# Fitting an antibody to the loops and helix of a GRF-type domain

Exposed backbone, small polar side chains, aromatic rings and charges lie close together at this site on a GRF-type domain-containing protein from Asteraceae. Any binder covering such a surface has to pay for the water it strips from the polar groups.

Target sequence: MYIPRICKCGLPTVLRTSWTATNPGRRFHCCSKPEQDSCGFNGFYDPPMCPRSVQIIPGLLRNINQVQEVATNNEKELQRSRIFYYSVGWCLECISC

Starting antibody Fv: VH: EVQLVQSGAEVKKPGSSVKVSCKASGYIFLLSEIHWVRQAPGQGLEWIGEIDTVDGIGKYNQKFKDRATLTVDKSTSTAYMELSSLRSEDTAVYYCARSISDTRDKYLDVWGQGTLVTVSS VL: DIQMTQSPSSVSASVGDRVTITCKASQSIGNELAWYQQKPGKSPKLLIYKGGNRASGVPSRFSDSGSGTDFTLTISSLQPEDFATYFCQQYYDSPLTFGGGTKVEIK

The two are predicted to dock like this:
């Protein structure tokens, strides 16, 4: 269960995900206000990235994009896309550090 | 209004260094990465590197790794690019540009006005 | 590094013409390509990213197509303000790399 921080504006924070080169997939606390009124970044929720995770996550995301492109092309040819549904479970096991 | 405002033009001698600033306003600096891109006169665009504004850790094009240093000052929402051991072929306009930290897509949606750096003896 | 090859290097066109610019990647980059417009003495301006997503304020006459290695930018009816240099950029892998540019000139 997420336990928010109290932002300097007095509101509870929300979680957002970083995709920077050095913190890909690392969640952080962020002000819940709209961007123009937001206090911004409120510290990382997740621990520092495992160095191996920083190295492999970008490649995994590229692989996912390529698989999605193949699946989209196959759907255009005919109704065989449901095979994709049964393979999704395998991809989710590869991301943990 | 989202803006990146860069420091003024510089004239440098070979072997010296230059430090270009890029001040962000109108958005939350720490929700972005700052990229640096240069353009020699009449030439295309060349990526120098990017910096995570939260941890201040840069990632560099290998061509510039030994000469370029990217830093940030969170308190002033300002990014810096320092290029050392300048040569005449480093004469270019240097741009800062942002990408948004909570998307993995590194397209550059806001650019600074550019800083001309001229290296001549 | 992923090389981006643009063609043509320049094109002469009249207001109202359809202009097509191509960009070829040295390896598959999926749809992770952006297009920029640059007018003389100005910084680049983002036009399109991630296959068909126009940046805010970009007119609908700008469109793109392609995936993998072959991409096109199309201006369906050229306007006076569209005379500029256009660059593609891949963001599939580091280093980020740009095409050599295509200058669109008044005929």
């Amino acid at each position: 269960m997420y336990i928010p921080r109290i932002c300097k504006c007095g509101l509870p924070t929300v979680l957002r995900t970083s995709w920077t080169a050095t913190n890909p997939g690392r969640r952080f606390h962020c002000c819940s206000k709209p961007e123009q009124d937001s206090c911004g970044f409120n510290g990382f929720y997740d621990p520092p990235m495992c160095p191996r995770s920083v190295q492999i996550i970008p490649g995994l995301l590229r692989n996912i994009n390529q698989v999605q492109e193949v699946a989209t092309n196959n759907e255009k040819e005919l109704q065989r896309s449901r095979i994709f549904y049964y393979s999704v479970g395998w991809c989710l096991e590869c991301i943990s550090c | 209004e989202v803006q990146l405002v860069q420091s003024g033009a510089e004239v440098k001698k070979p072997g010296s260094s230059v430090k270009v600033s890029c001040k962000a306003s109108g958005y939350i600096f720490l929700l972005s990465e700052i990229h640096w891109v240069r353009q020699a006169p009449g030439q295309g665009l060349e990526w120098i590197g990017e910096i995570d504004t939260v941890d201040g850790i840069g990632k560099y094009n290998q061509k510039f790794k030994d000469r370029a240093t990217l830093t940030v000052d969170k308190s002033t929402s300002t990014a810096y690019m320092e290029l050392s051991s300048l040569r005449s072929e480093d004469t270019a306009v240097y741009y800062c540009a942002r990408s948004i930290s909570d998307t993995r897509d590194k397209y550059l949606d806001v650019w600074g006005q550019g800083t001309l750096v001229t290296v001549s003896s | 590094d992923i090389q981006m090859t643009q063609s043509p290097s320049s094109v002469s066109a009249s207001v109202g013409d359809r202009v097509t610019i191509t960009c070829k990647a040295s390896q598959s980059i999926g749809n992770e390509l952006a297009w920029y417009q640059q007018k003389p003495g100005k910084s680049p301006k983002l036009l399109i990213y991630k296959g068909g997503n126009r940046a805010s304020g970009v007119p609908s006459r700008f469109s793109d197509s392609g995936s993998g290695t072959d991409f096109t930018l199309t201006i369906s009816s050229l306007q006076p303000e569209d005379f500029a240099t256009y660059f593609c950029q891949q963001y599939y892998d580091s280093p980020l790399t740009f095409g050599g540019g295509t200058k669109v000139e008044i005929k």

The structures and binding effects described here were all predicted by computation, not measured. Antibody residues are marked HC (heavy chain) or LC (light chain) and numbered sequentially along each chain; unmarked residues are the target's. Each mutant was made from, and compared with, the best design so far, called the working design.

## The heavy-chain loops and CDR-L3

HC K106N, in CDR-H3, was predicted to impair binding. It shortened the side chain and removed a charge, but neither this mutant nor the start could be placed reliably on the target, so no contact explained the loss.

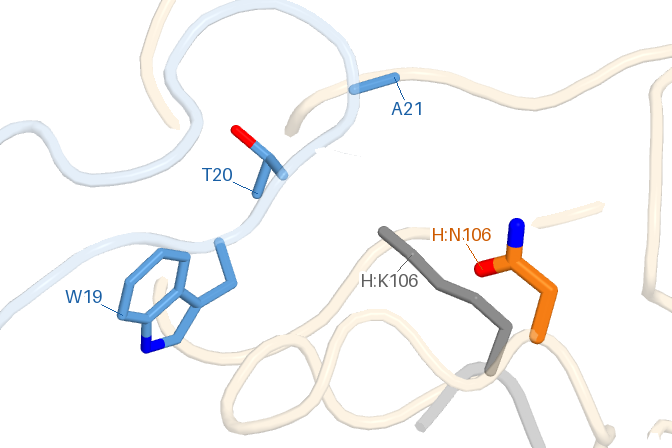
HC K106N beside W19, T20 and A21, with the old side chain gray, the new one orange and target residues blue. These views use one predicted model apiece and draw its polar contacts as dashes; the text follows the consensus of the predictions, so the two can differ.

With HC D52Q, in CDR-H2, the antibody was predicted to bind worse. Its position again stayed uncertain, leaving the preference for aspartate unexplained, and the start remained the working design.

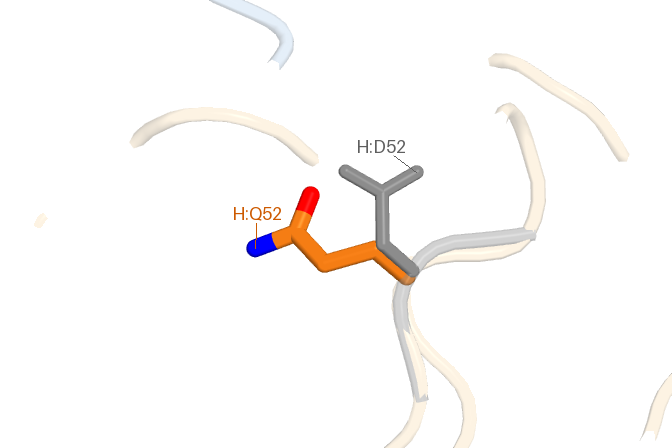
HC D52Q, with the old binder laid onto the new pose and no target residue close enough to draw.

Together, HC I28S and LC Y92F were predicted to improve binding greatly, and both were kept. A well-defined complex appeared. In CDR-H1, the serine made a hydrogen bond to the S38 backbone, which an isoleucine side chain cannot do, while the CDR-L3 phenylalanine lay against R62 and Q66 on the target's helix. Their contributions could not be separated.

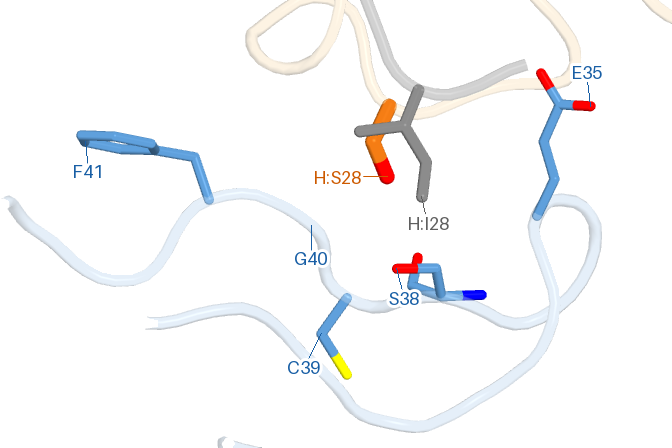
HC I28S near E35, S38, C39, G40 and F41.

Pairing HC K106M with LC F92E was computed to be unfavorable. The lysine had hydrogen-bonded to the W19 backbone, whereas methionine only grazed W19 and A21. Glutamate still met R62 but gave up the ring's contact with Q66. Either loss could have mattered.

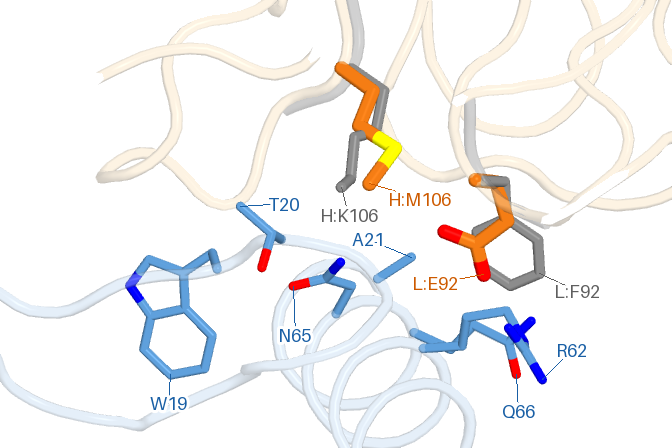
LC F92E and HC K106M, with W19, A21, R62 and Q66.

The mutant carrying HC E33H and HC I57Q was predicted to bind far worse. The CDR-H1 glutamate had rested on T20 and hydrogen-bonded to the A21 backbone, and the CDR-H2 isoleucine had covered T22. With both partners of this target loop altered, no reliable complex emerged.

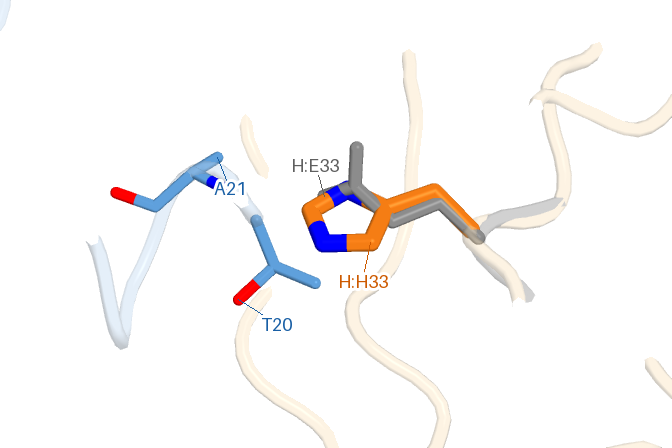
HC E33H near T20 and A21, with the mutant laid onto the earlier design's pose.

HC S28N, HC R104P and LC G30S were jointly computed to be favorable and entered the working design. Asparagine kept the bond to the S38 backbone and also reached G40. Proline lay against W19 and L61, as arginine had, and the CDR-L1 serine met N65 where glycine had only brushed E69. The added packing may have outweighed the loss of a salt bridge between HC R98 and E35.

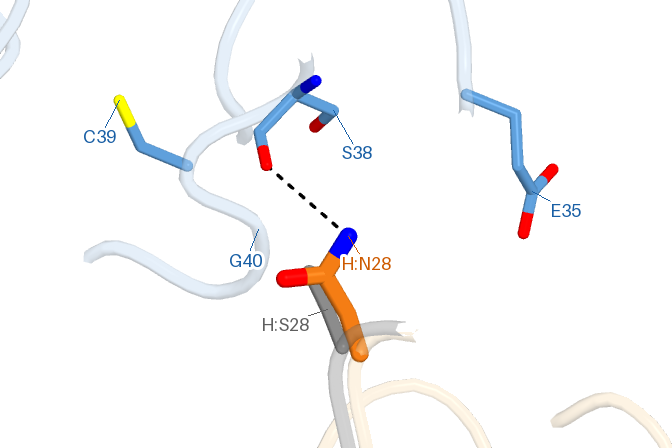
HC S28N beside E35, S38, C39 and G40.

Combining HC E33H with LC D93Y was predicted to impair binding severely. This removed the carboxylate bonded to the A21 backbone and another that formed a salt bridge with R62, and the antibody's placement became uncertain. Suspicion fell on the histidine, now shared by two large losses, although it was never tested alone.

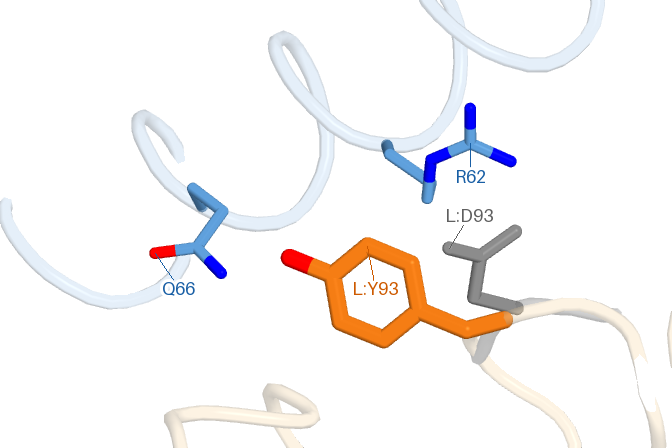
LC D93Y near R62 and Q66, with the mutant laid onto the earlier design's pose.

## CDR-H3 and the aromatic patch

HC S101R, in CDR-H3, was predicted to improve binding and was carried forward. Serine had offered only a backbone-to-backbone hydrogen bond with W19. Arginine preserved it, added a hydrogen bond to S18, and packed against S18, T20, F28 and F41. Its long stem and flat, polar tip plausibly suited this mix of rings and hydroxyls. HC R98 also regained its salt bridge with E35, and HC D102 came against F28.

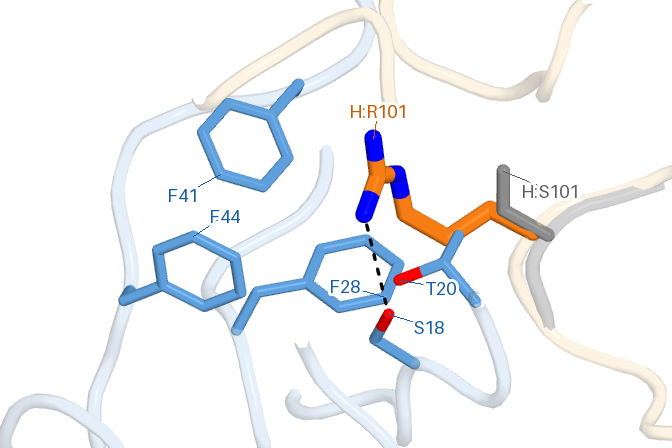
HC S101R among S18, T20, F28, F41 and F44.

The aromatic changes HC N28Y, HC E33Y and HC D102W were together computed to be strongly unfavorable. The old side chains had bonded to the backbones of S38 and A21 and formed a salt bridge with R16, respectively. Bulky rings may have fitted these polar sites poorly, but there was no dependable complex to inspect.

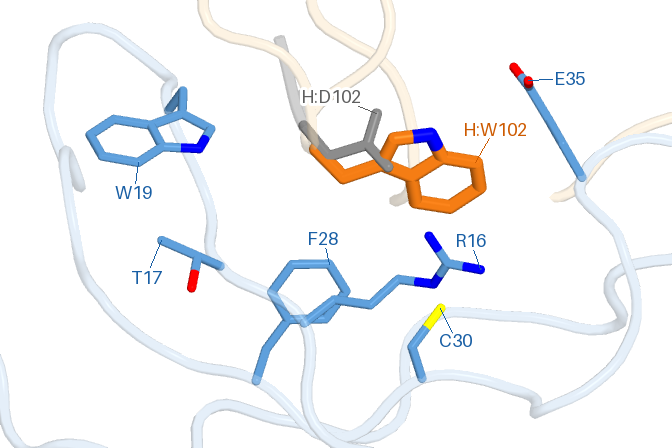
HC D102W with R16, W19, F28 and E35.

HC L31H with LC D93W was predicted to leave binding about the same, and neither was kept. In CDR-H1, histidine retained leucine's contacts with F28, G40 and F41, lost C30, and bonded to the F41 backbone. Tryptophan traded the R62 salt bridge for broader packing over P58, G59 and R62. Elsewhere, HC N28 switched from S38 and G40 to the C39 and F41 backbones, and HC D52 lost its bond to T22. Gains and losses apparently cancelled.

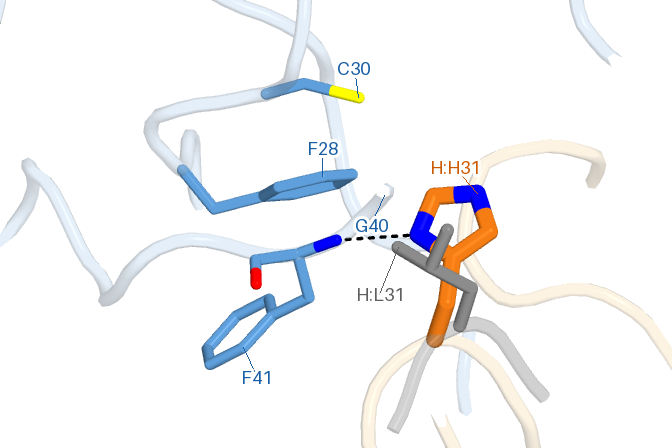
HC L31H beside F28, C30, G40 and F41.

The reversion HC P104R was computed to be neutral, so proline stayed. Both residues lay against W19 and L61. This suggested that the earlier triple change owed its gain more to HC S28N or LC G30S, though the background had since changed.

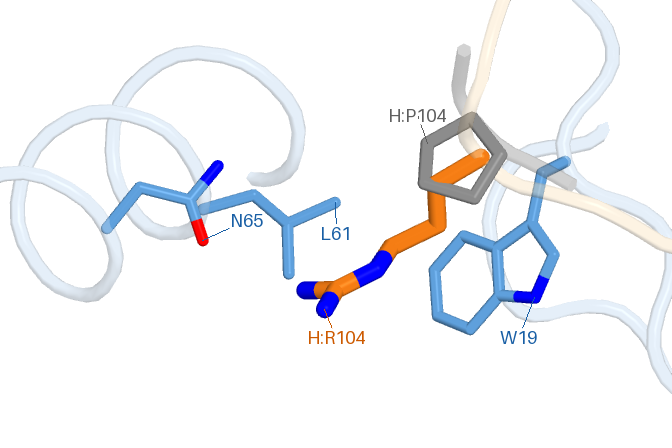
HC P104R near W19, L61 and N65.

With HC R98L and LC F92E, the design was predicted to bind much worse. Leucine lost the E35 salt bridge and found no lasting partner, while glutamate only skimmed R62 where the ring had covered R62 and Q66. The bonds from HC N28 to S38 and HC K106 to W19 also went, as did HC L31's contact with C30, suggesting a general loosening.

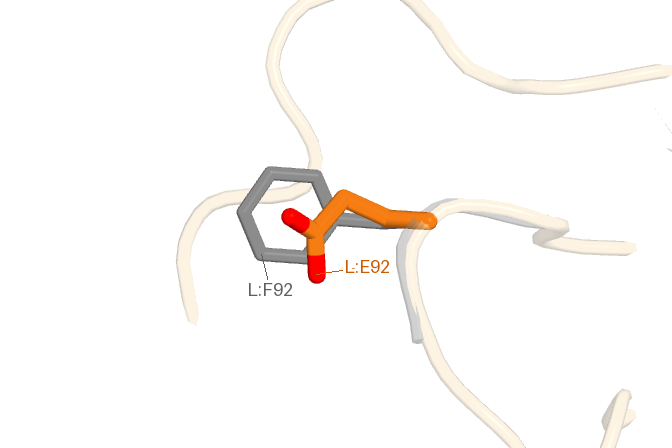
LC F92E, with the old binder laid onto the new pose and no target residue within drawing range.

HC D102Q made no appreciable difference to predicted binding and was not adopted. Glutamine lay against R16 and F28 like aspartate, but without the salt bridge to R16. That charge pair seemed dispensable, as happens when attraction barely repays the cost of shedding water.

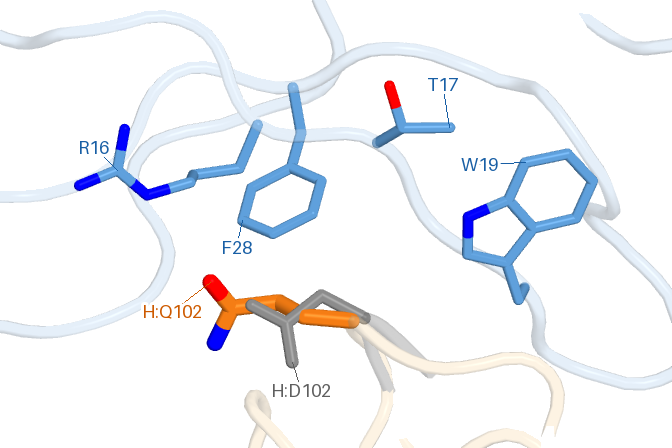
HC D102Q beside R16, T17, W19 and F28.

The combination of HC E33Q, HC R101M and LC S30Y was predicted to impair binding greatly. Glutamine kept glutamate's contacts, methionine lost the S18 hydrogen bond but extended its packing to F44, and tyrosine bonded to Q66 and covered Q66 and E69, which serine had hardly reached. These contacts did not explain so large a drop. Losses elsewhere may have contributed: HC D102 left F28, LC F92 left Q66, and HC K106 lost its bond to W19.

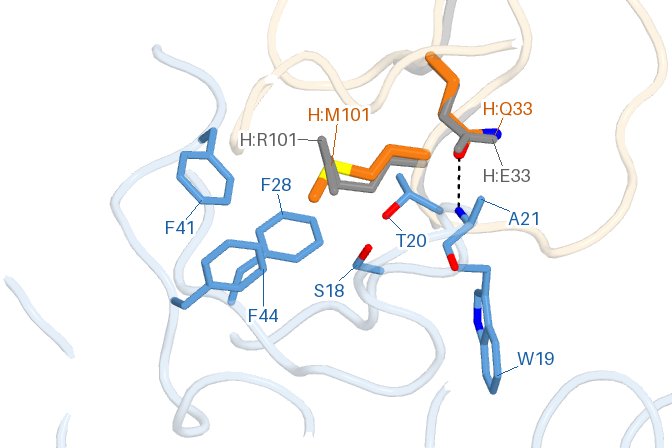
HC R101M and HC E33Q with S18, T20, A21, F28, F41 and F44.

## CDR-H2 and the T22 loop

HC D55Y plus LC E32R was computed to be highly unfavorable. The aspartate had hydrogen-bonded to T22 and N23, whereas the CDR-L1 glutamate had scarcely met N65. Losing those bonds seemed the likelier cause, but the mutant had no trustworthy placement, and the charge reversal could not be excluded.

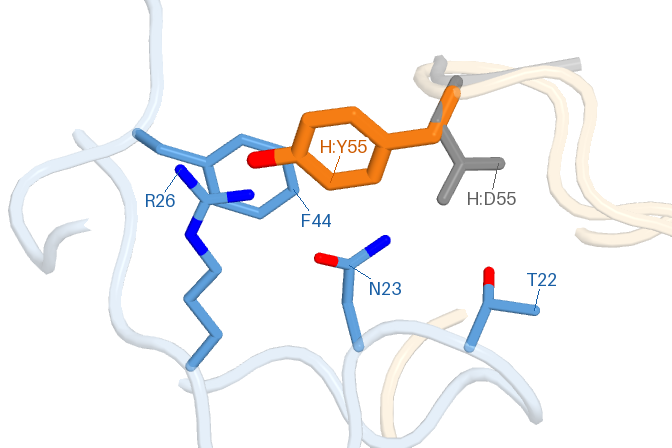
HC D55Y near T22, N23, R26 and F44, with the mutant laid onto the earlier design's pose.

A mutant bearing HC L31P, HC D55T and HC D102I was predicted to bind far worse. It replaced the leucine spanning F28, C30, G40 and F41, the aspartate holding T22 and N23, and the aspartate paired with R16. Proline might also have distorted CDR-H1, but the complex was too uncertain to tell.

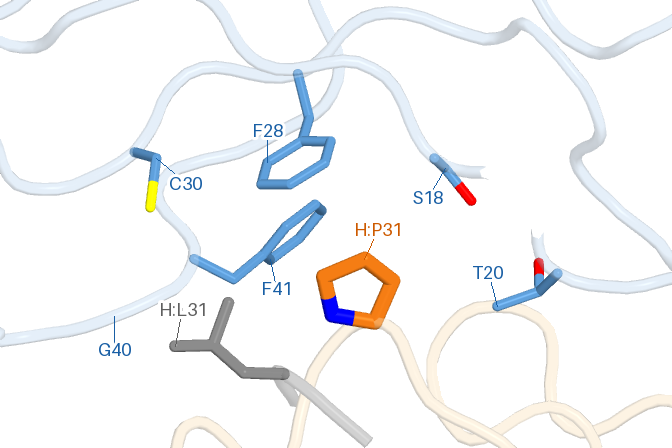
HC L31P with F28, C30, G40 and F41.

For HC K59Q, predicted binding was essentially unchanged, and lysine was retained. Glutamine kept the contact with T22 but not A21. The HC R98 salt bridge with E35 and the HC D102 contact with F28 disappeared too, implying that neither was essential.

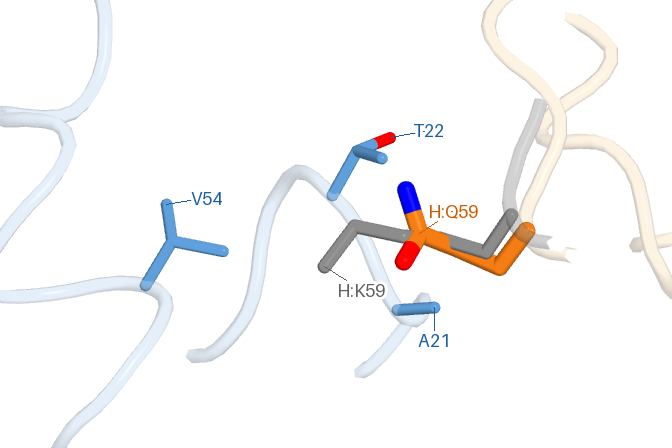
HC K59Q near the target's A21, T22 and V54.

Taken together, HC L31Y, HC D55I and LC F92W were computed to be very unfavorable. Tyrosine held F28 and C30 but lost G40 and F41, and isoleucine exchanged the bonds to T22 and N23 for contact with F44. Tryptophan stayed on R62 but met N65 instead of Q66, while HC N28 moved its backbone bond from S38 to C39. The new packing apparently could not replace what was lost.

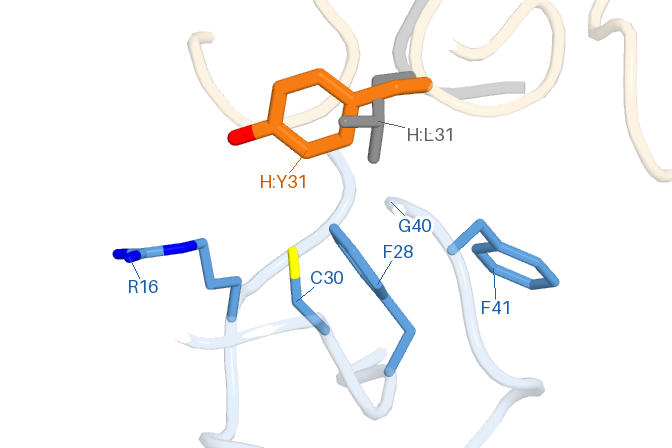
HC L31Y with R16, F28, C30, G40 and F41.

## The interface as a whole

The best design carried HC I28N, HC S101R, HC R104P, LC G30S and LC Y92F. It was predicted to bind far better than the start, with a confidently modelled interface.

Its sequence: VH: EVQLVQSGAEVKKPGSSVKVSCKASGYNFLLSEIHWVRQAPGQGLEWIGEIDTVDGIGKYNQKFKDRATLTVDKSTSTAYMELSSLRSEDTAVYYCARSIRDTPDKYLDVWGQGTLVTVSS VL: DIQMTQSPSSVSASVGDRVTITCKASQSISNELAWYQQKPGKSPKLLIYKGGNRASGVPSRFSDSGSGTDFTLTISSLQPEDFATYFCQQYFDSPLTFGGGTKVEIK

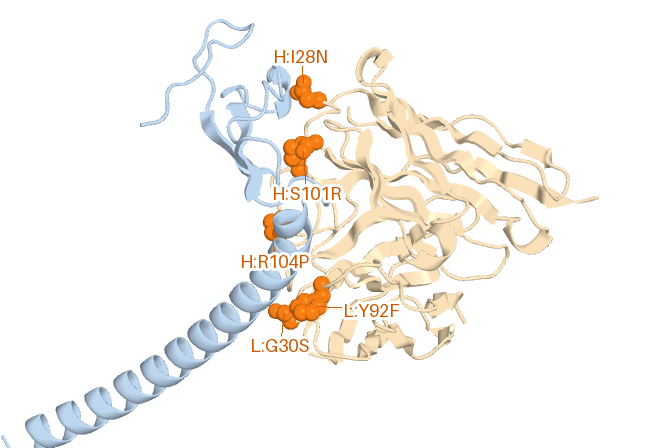
The whole final complex, with the target pale blue, the binder pale orange and side chains that differ from the start as orange spheres.

The predictions favored polar partners along the target's S18 to N23 stretch. The clearest case was arginine at HC 101, which bonded to S18 while covering F28 and F41. Single changes also supported aspartate at HC 52, which in the final complex bonded to T20, T22 and N23, and lysine at HC 106, which held the W19 backbone.

On the weaker evidence of combined changes, they favored carboxylates at HC 33 and HC 55, a small hydrogen-bonding residue at HC 28, leucine or perhaps histidine at HC 31 over the aromatic patch, and phenylalanine at LC 92 against the helix. HC 59, HC 102 and HC 104 each tolerated a substitution, and individual salt bridges appeared to matter little. The predictions argued against glutamate at LC 92 and against replacing the acids at HC 33 and HC 55, even where extra packing was on offer.